# Side-chain chemistry at a helical site on a phasin

The site on this phasin family protein, from an unclassified Paraburkholderia, mixes alanines and leucines with charged residues of both signs. A binder must cover the nonpolar surface without stranding a charge or confronting it with a like one.

Target sequence: MSLDTIHESDSATGAAFACAVELIAAFEKTTALNLQALAAWLRGQHTVMDAMLSASSLAEVIELESLHRQATTRKVYAYWRRVEEIAVETCIGLLVPIPEAFGTIPGIVGGGD

The starting binder has three helices and 67 residues: LEEIKKEKKQRKKNDKILKKVLKKVLKKGGLSGKEKKKIKLFMAVAKEFDFEDEDEAEKMLKKFLKN

Co-folded model of the target and the binder:
Amino acid sequence: MSLDTIHESDSATGAAFACAVELIAAFEKTTALNLQALAAWLRGQHTVMDAMLSASSLAEVIELESLHRQATTRKVYAYWRRVEEIAVETCIGLLVPIPEAFGTIPGIVGGGD
Amino acid sequence: LEEIKKEKKQRKKNDKILKKVLKKVLKKGGLSGKEKKKIKLFMAVAKEFDFEDEDEAEKMLKKFLKN
């Protein structure tokens, strides 16, 4: 067993740990996003119900529902945009650990450098 | 925690926009009791709406008041 093999094992372990840290961070961000989205949804439902109970005509109820639907649509798009951002951040964060881990595998033909 | 900070910042922006629109509408005067009630209902629901600017919020308020 060569010295390079021992060093390779330590380097691969470090890269695996860095990947795990990045994935845990992505999980934390996604969980926080989902909790915030649920809270916002529940708050929005309570607000709309209170407003509809205070409305004096069917026309007011219809317009409140239309406004609520528009607000919900915007929040859904913002949610998916944030999901996409987290995925991109995670992919970028993995660019260093993954190449380091694969650099220890003999016989893999990589691109330049 | 960062998601909470983002929501707080967005709500602050939204509240600032709604305050400006409300001030502008009230400055015109001539609001009936019915119109004041409609504005109250709009502001309650509009807190959950993420407006980009004051003009968007004013346009929606004026549409709501027409009905």

All structures and outcomes here are computed predictions, untested by experiment. Each variant is compared with the parent, the best design up to that point. Substitutions are always in the binder.

## 1. Arg11 to Leu and Glu56 to Pro

Arg11, in helix 1, lies near the like charge of target Arg43, while Glu56, in helix 3, forms a salt bridge with target Arg74. Should the binder carry both substitutions, its predicted affinity will fall. No reliable pose emerges. Losing the bridge and putting proline in a helix may outweigh any relief from repulsion.

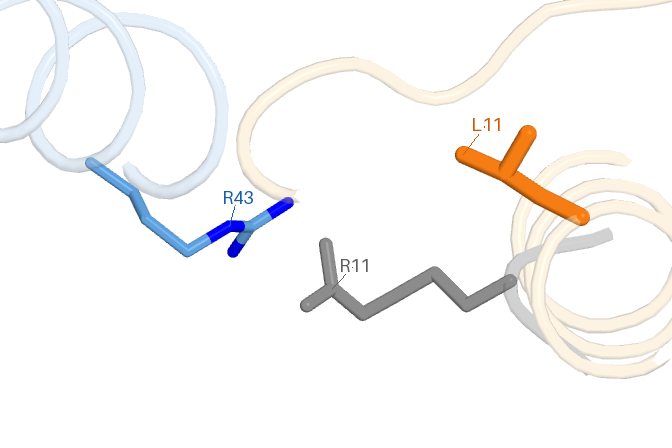
Arg11 to Leu near Arg43, overlaid on the parent's pose, with the old side chain gray, the new orange and target residues blue. Each close-up shows one of several predicted models, with close polar atoms joined by dashes; the text follows the consensus of the predictions, so the two can differ.

## 2. Leu41 to Ile and Glu48 to Ala

In helix 2, Leu41 rests against target Ala51 and Ser54. Glu48 contacts target Arg43, Gly44 and Lys75, pairing with the arginine's charge. For this variant, we would expect weaker binding than the parent's. Its placement is uncertain, but the missing carboxylate or isoleucine's different branching could be responsible.

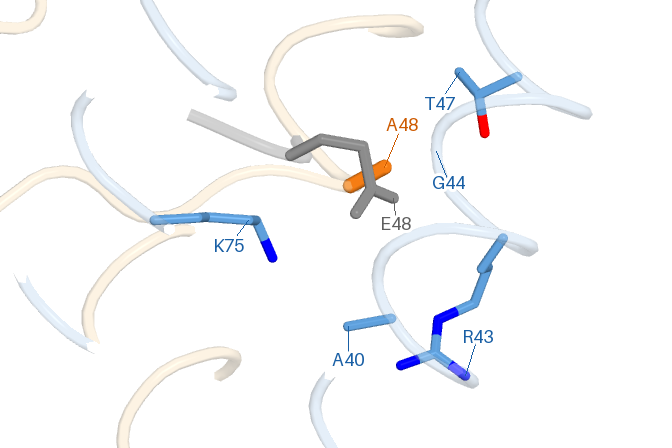
Glu48 to Ala, with target Arg43, Gly44, Thr47 and Lys75.

## 3. Lys6 to Arg and Lys37 to Arg

Lys6, in helix 1, bridges to target Glu85 near Arg82. Lys37, in helix 2, hydrogen-bonds to target Ser56 and the Ser54 backbone. The two substitutions likely favor complex formation, and this variant becomes the parent. Arg6 trades its bridge for packing against Arg82. Arg37 keeps both hydrogen bonds and adds a salt bridge to target Glu60, plausibly through its longer reach.

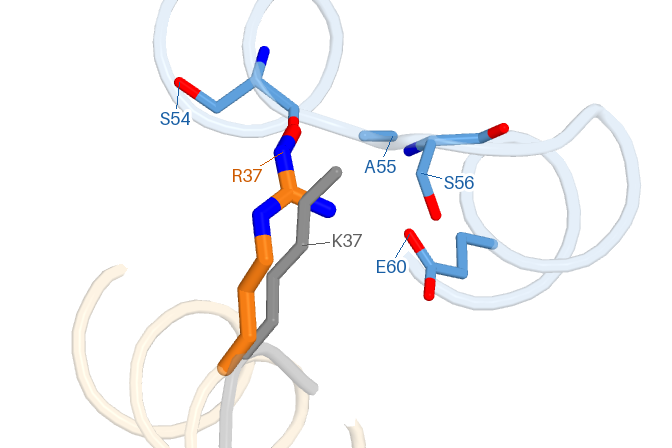
Lys37 to Arg, with target Ser54, Ala55, Ser56 and Glu60.

## 4. Glu3 to Leu and Glu7 to Tyr

In helix 1, Glu3 lies against target Ala32 and Leu33 and bridges to Arg82. Glu7 hydrogen-bonds to target Gln36 and bridges to Arg43. This variant is predicted to show weaker binding than the parent. It cannot be placed confidently, perhaps because both arginines lose an acidic partner.

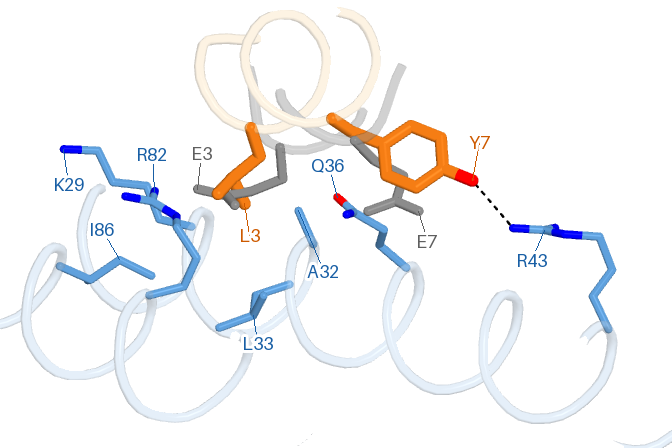
Glu3 to Leu and Glu7 to Tyr, with target Ala32, Leu33, Gln36, Arg43 and Arg82.

## 5. Glu48 to Arg and Asp50 to Leu

Glu48 here bridges to target Arg43 and Lys75, and the binder's loop residue Asp50 shares a backbone hydrogen bond with target Arg74. Should the binder carry this pair, its predicted affinity will fall sharply. No dependable pose results. Removing two acids and adding a cation beside basic target residues probably causes repulsion.

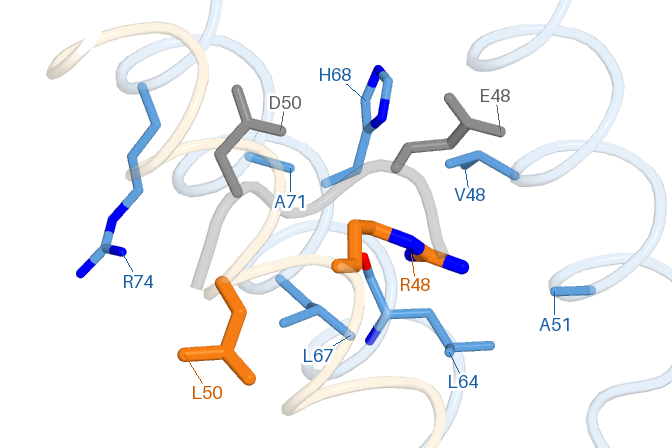
Glu48 to Arg and Asp50 to Leu, overlaid on the parent's pose, with target Leu67, His68, Ala71 and Arg74.

## 6. Leu18 to Ala and Asn67 to Asp

Leu18, in helix 1, has no lasting target contact, and the terminal Asn67 only grazes target Glu63. Here we would expect weaker binding than the parent's. The pose is unresolved, though Asp67 might repel Glu63, or Ala18 might loosen the binder's own packing.

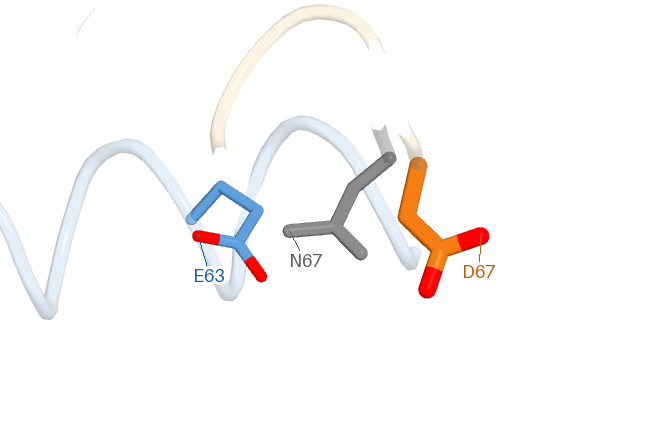
Asn67 to Asp, with target Glu63.

## 7. Glu7 to Asp and Phe49 to Val

Glu7 engages target Gln36 and Arg43, while Phe49, in the loop after helix 2, covers target Leu67, Gln70, Ala71 and Arg74. These substitutions likely favor complex formation, and both are carried forward. Asp7 preserves its predecessor's interactions, and Val49 gives up only Gln70. Binder Glu3, Arg11 and Met60 gain packing, suggesting that smaller side chains let the helices settle closer.

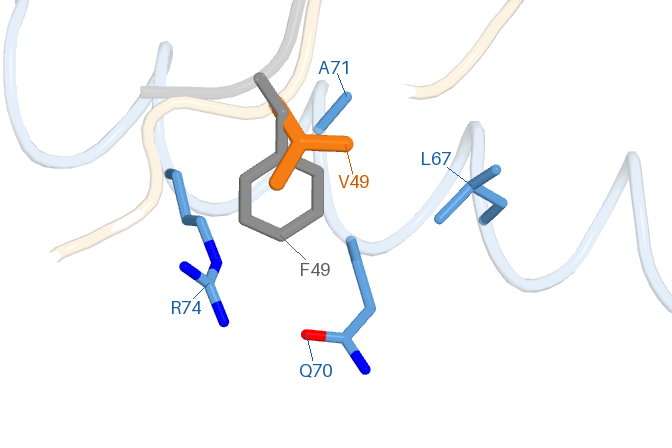
Phe49 to Val, with target Leu67, Gln70, Ala71 and Arg74.

## 8. Met60 to Ala

Met60, in helix 3, leans on target Gln70. The variant is expected to show binding on par with the parent, which is retained. Ala60 makes no persistent contact, but binder Val49 and Glu56 now reach Gln70 and may compensate.

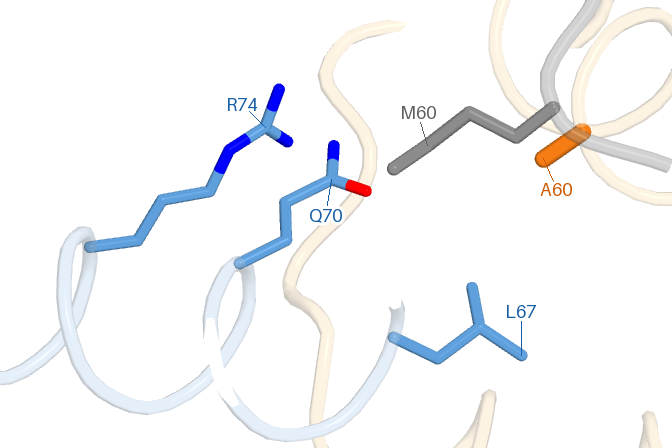
Met60 to Ala, with target Leu67, Gln70 and Arg74.

## 9. Asp7 to Tyr and Asn67 to His

Asp7 hydrogen-bonds to target Gln36 and bridges to Arg43, while Asn67 hydrogen-bonds to target Glu63. Should the binder carry both substitutions, its predicted affinity will drop steeply. Tyr7 packs against both former partners and hydrogen-bonds to Arg43, but cannot pair with its charge. His67 scarcely reaches Glu63. The lost bridge is a plausible cause, along with the packing that binder Arg11 and Glu48 lose against Arg43.

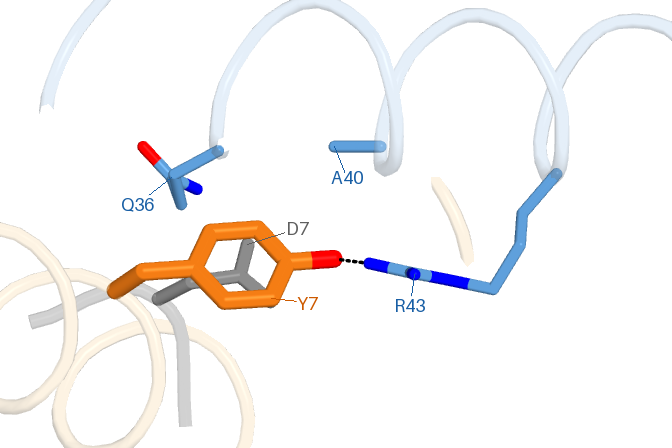
Asp7 to Tyr, with target Gln36, Ala40 and Arg43.

## 10. Glu56 to Asp and Asn67 to Leu

Glu56 pairs with target Arg74, and Asn67 with target Glu63. For this variant, we would expect binding comparable to the parent's, so neither change is kept. Asp56 maintains the salt bridge, while Leu67 loses touch with the target, suggesting that the terminal hydrogen bond contributes little.

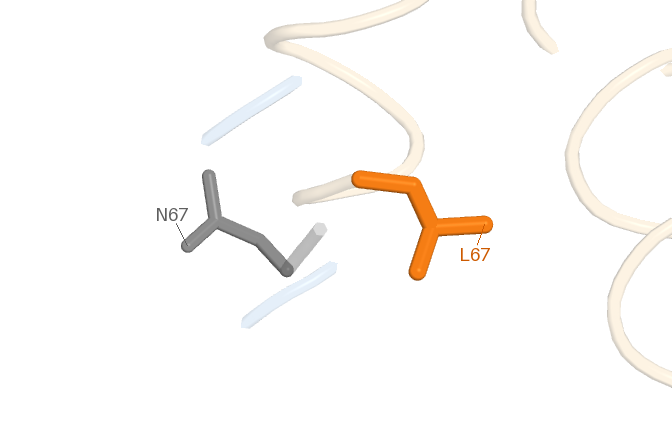
Asn67 to Leu, with the parent overlaid on the new pose and no target residue close enough to draw.

## 11. Lys34 to Glu and Ala44 to Lys

In helix 2, Lys34 has no stable target contact and Ala44 just brushes target Thr47. Together the substitutions likely favor complex formation, giving a new parent. Lys44 bridges to the target's Asp50, lies along Ala51 and hydrogen-bonds to Ser54, while binder Leu41 extends its packing to target Ala55 and Leu64. Because Glu34 approaches the like charge of target Glu60, Lys44 seems the likelier contributor, although it is not tested alone.

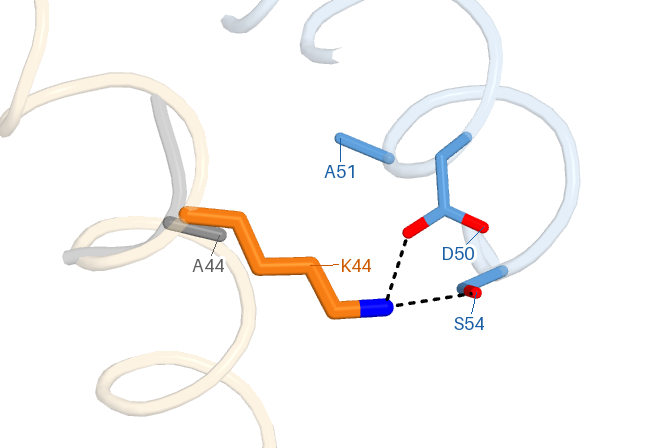
Ala44 to Lys, with target Asp50, Ala51 and Ser54.

## 12. Lys9 to Glu and Glu35 to Asp

Neither Lys9, in helix 1, nor Glu35, in helix 2, engages the target consistently. This variant is predicted to bind about as well as the parent, which stays. The new residues also remain outside the interface, which may explain the tolerance.

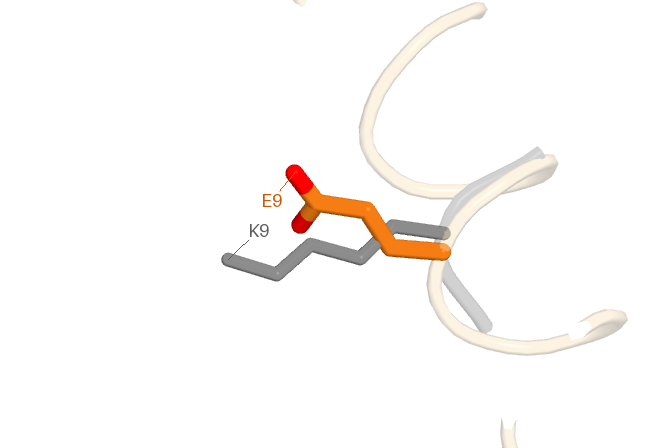
Lys9 to Glu, with no target residue close enough to draw.

## 13. Lys12 to Glu and Asp50 to Pro

Lys12, in helix 1, has no regular target partner. Binder Asp50 bridges to target Lys75 and shares a backbone hydrogen bond with Arg74. Should the binder carry these substitutions, its predicted affinity will fall. Glu12 stays clear of the target. Pro50 keeps the hydrogen bond and packs against target Ala71, Arg74 and Lys75, which apparently fails to repay the lost bridge.

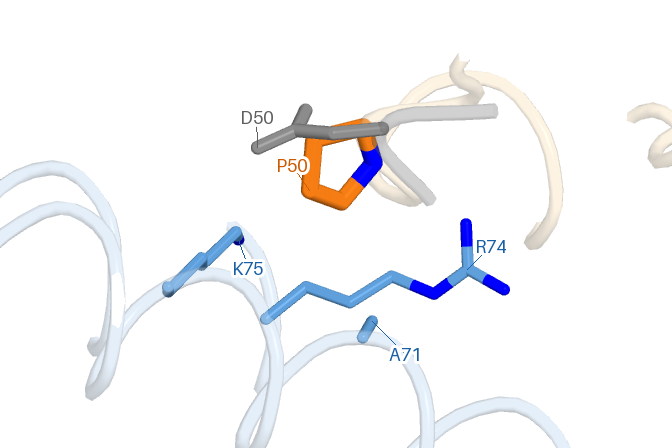
Asp50 to Pro, with target Ala71, Arg74 and Lys75.

## 14. Phe42 to Lys and Glu48 to Met

Phe42, in helix 2, covers target Leu67, while Glu48 bridges to target Arg43 and contacts Thr47 and Lys75. We would expect this variant to bind far more weakly than the parent. Lys42 pairs with target Glu63, and Met48 nestles among target Gly44, Thr47, Val48, His68 and Ala71. These gains seem poor substitutes for covering Leu67 and balancing Arg43.

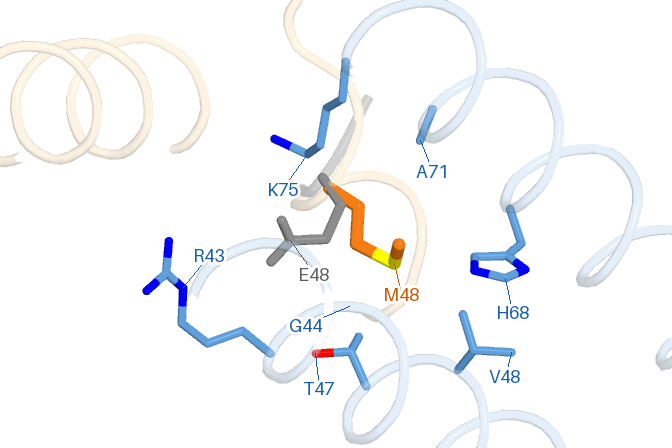
Glu48 to Met, with target Arg43, Gly44, Thr47, Val48, His68, Ala71 and Lys75.

## 15. Asp50 to Pro

Binder Asp50, the partner of target Arg74 and Lys75, now changes alone. Proline likely disfavors complex formation. It packs as in variant 13, but its salt bridge and backbone hydrogen bond are absent, and binder Val49 again loses target Arg74. This substitution therefore suffices for a predicted loss, perhaps through both charge and loop geometry.

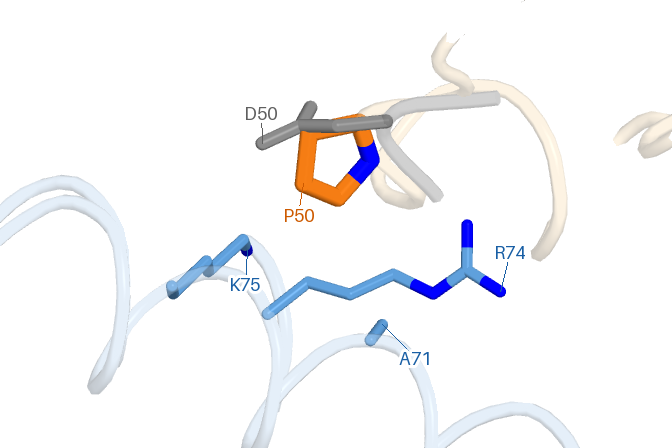
Asp50 to Pro as a single substitution, with target Ala71, Arg74 and Lys75.

## 16. Leu1 to Ser

The N-terminal Leu1 makes no sustained contact with the target. The serine variant is predicted to show stronger binding than the parent, and it is kept. Ser1 also lacks a steady partner, so the contacts do not explain the gain.

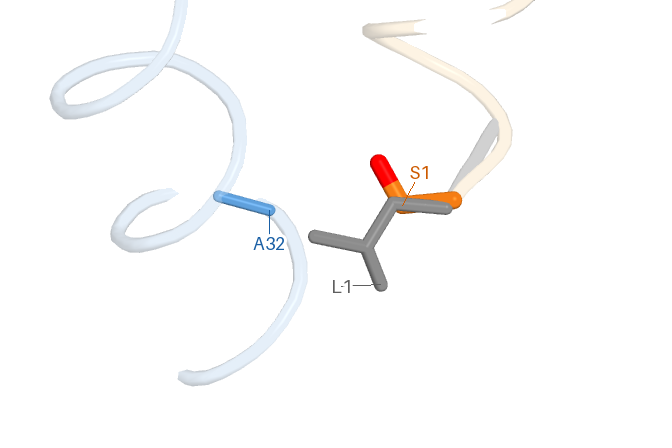
Leu1 to Ser, with target Ala32.

## What the predictions favor

Variant 16 is the best design overall, with a confidently modelled interface and far better predicted binding than the starting binder. It carries Ser1, Arg6, Asp7, Glu34, Arg37, Lys44 and Val49.

Final sequence: SEEIKRDKKQRKKNDKILKKVLKKVLKKGGLSGEEKRKIKLFMKVAKEVDFEDEDEAEKMLKKFLKN

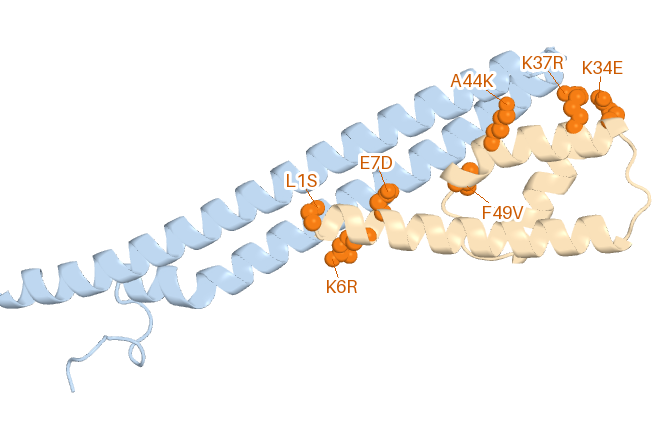
The final complex, with the target pale blue, the binder pale orange and side chains that differ from the start as orange spheres.

The predictions favor acids facing the target's basic residues: binder position 3 against Arg82, 7 and 48 against Arg43, 50 against Lys75, and 56 against Arg74. Aspartate serves at 7, and either acid at 56. Long cations suit binder positions 37 and 44, reaching target Glu60 and Asp50 and hydrogen-bonding to nearby serines. Between these charges, binder Leu41, Phe42, Val45, Val49 and Phe64 cover the patch formed by target Ala51, Leu64, Leu67 and Ala71, with valine sufficient at 49. Binder positions 9, 35 and 60 appear more tolerant.

The main thing to avoid is trading an interface acid for a neutral or basic residue, even one that packs more extensively. Every such variant has weaker predicted binding, although only proline at binder position 50 is tested in isolation.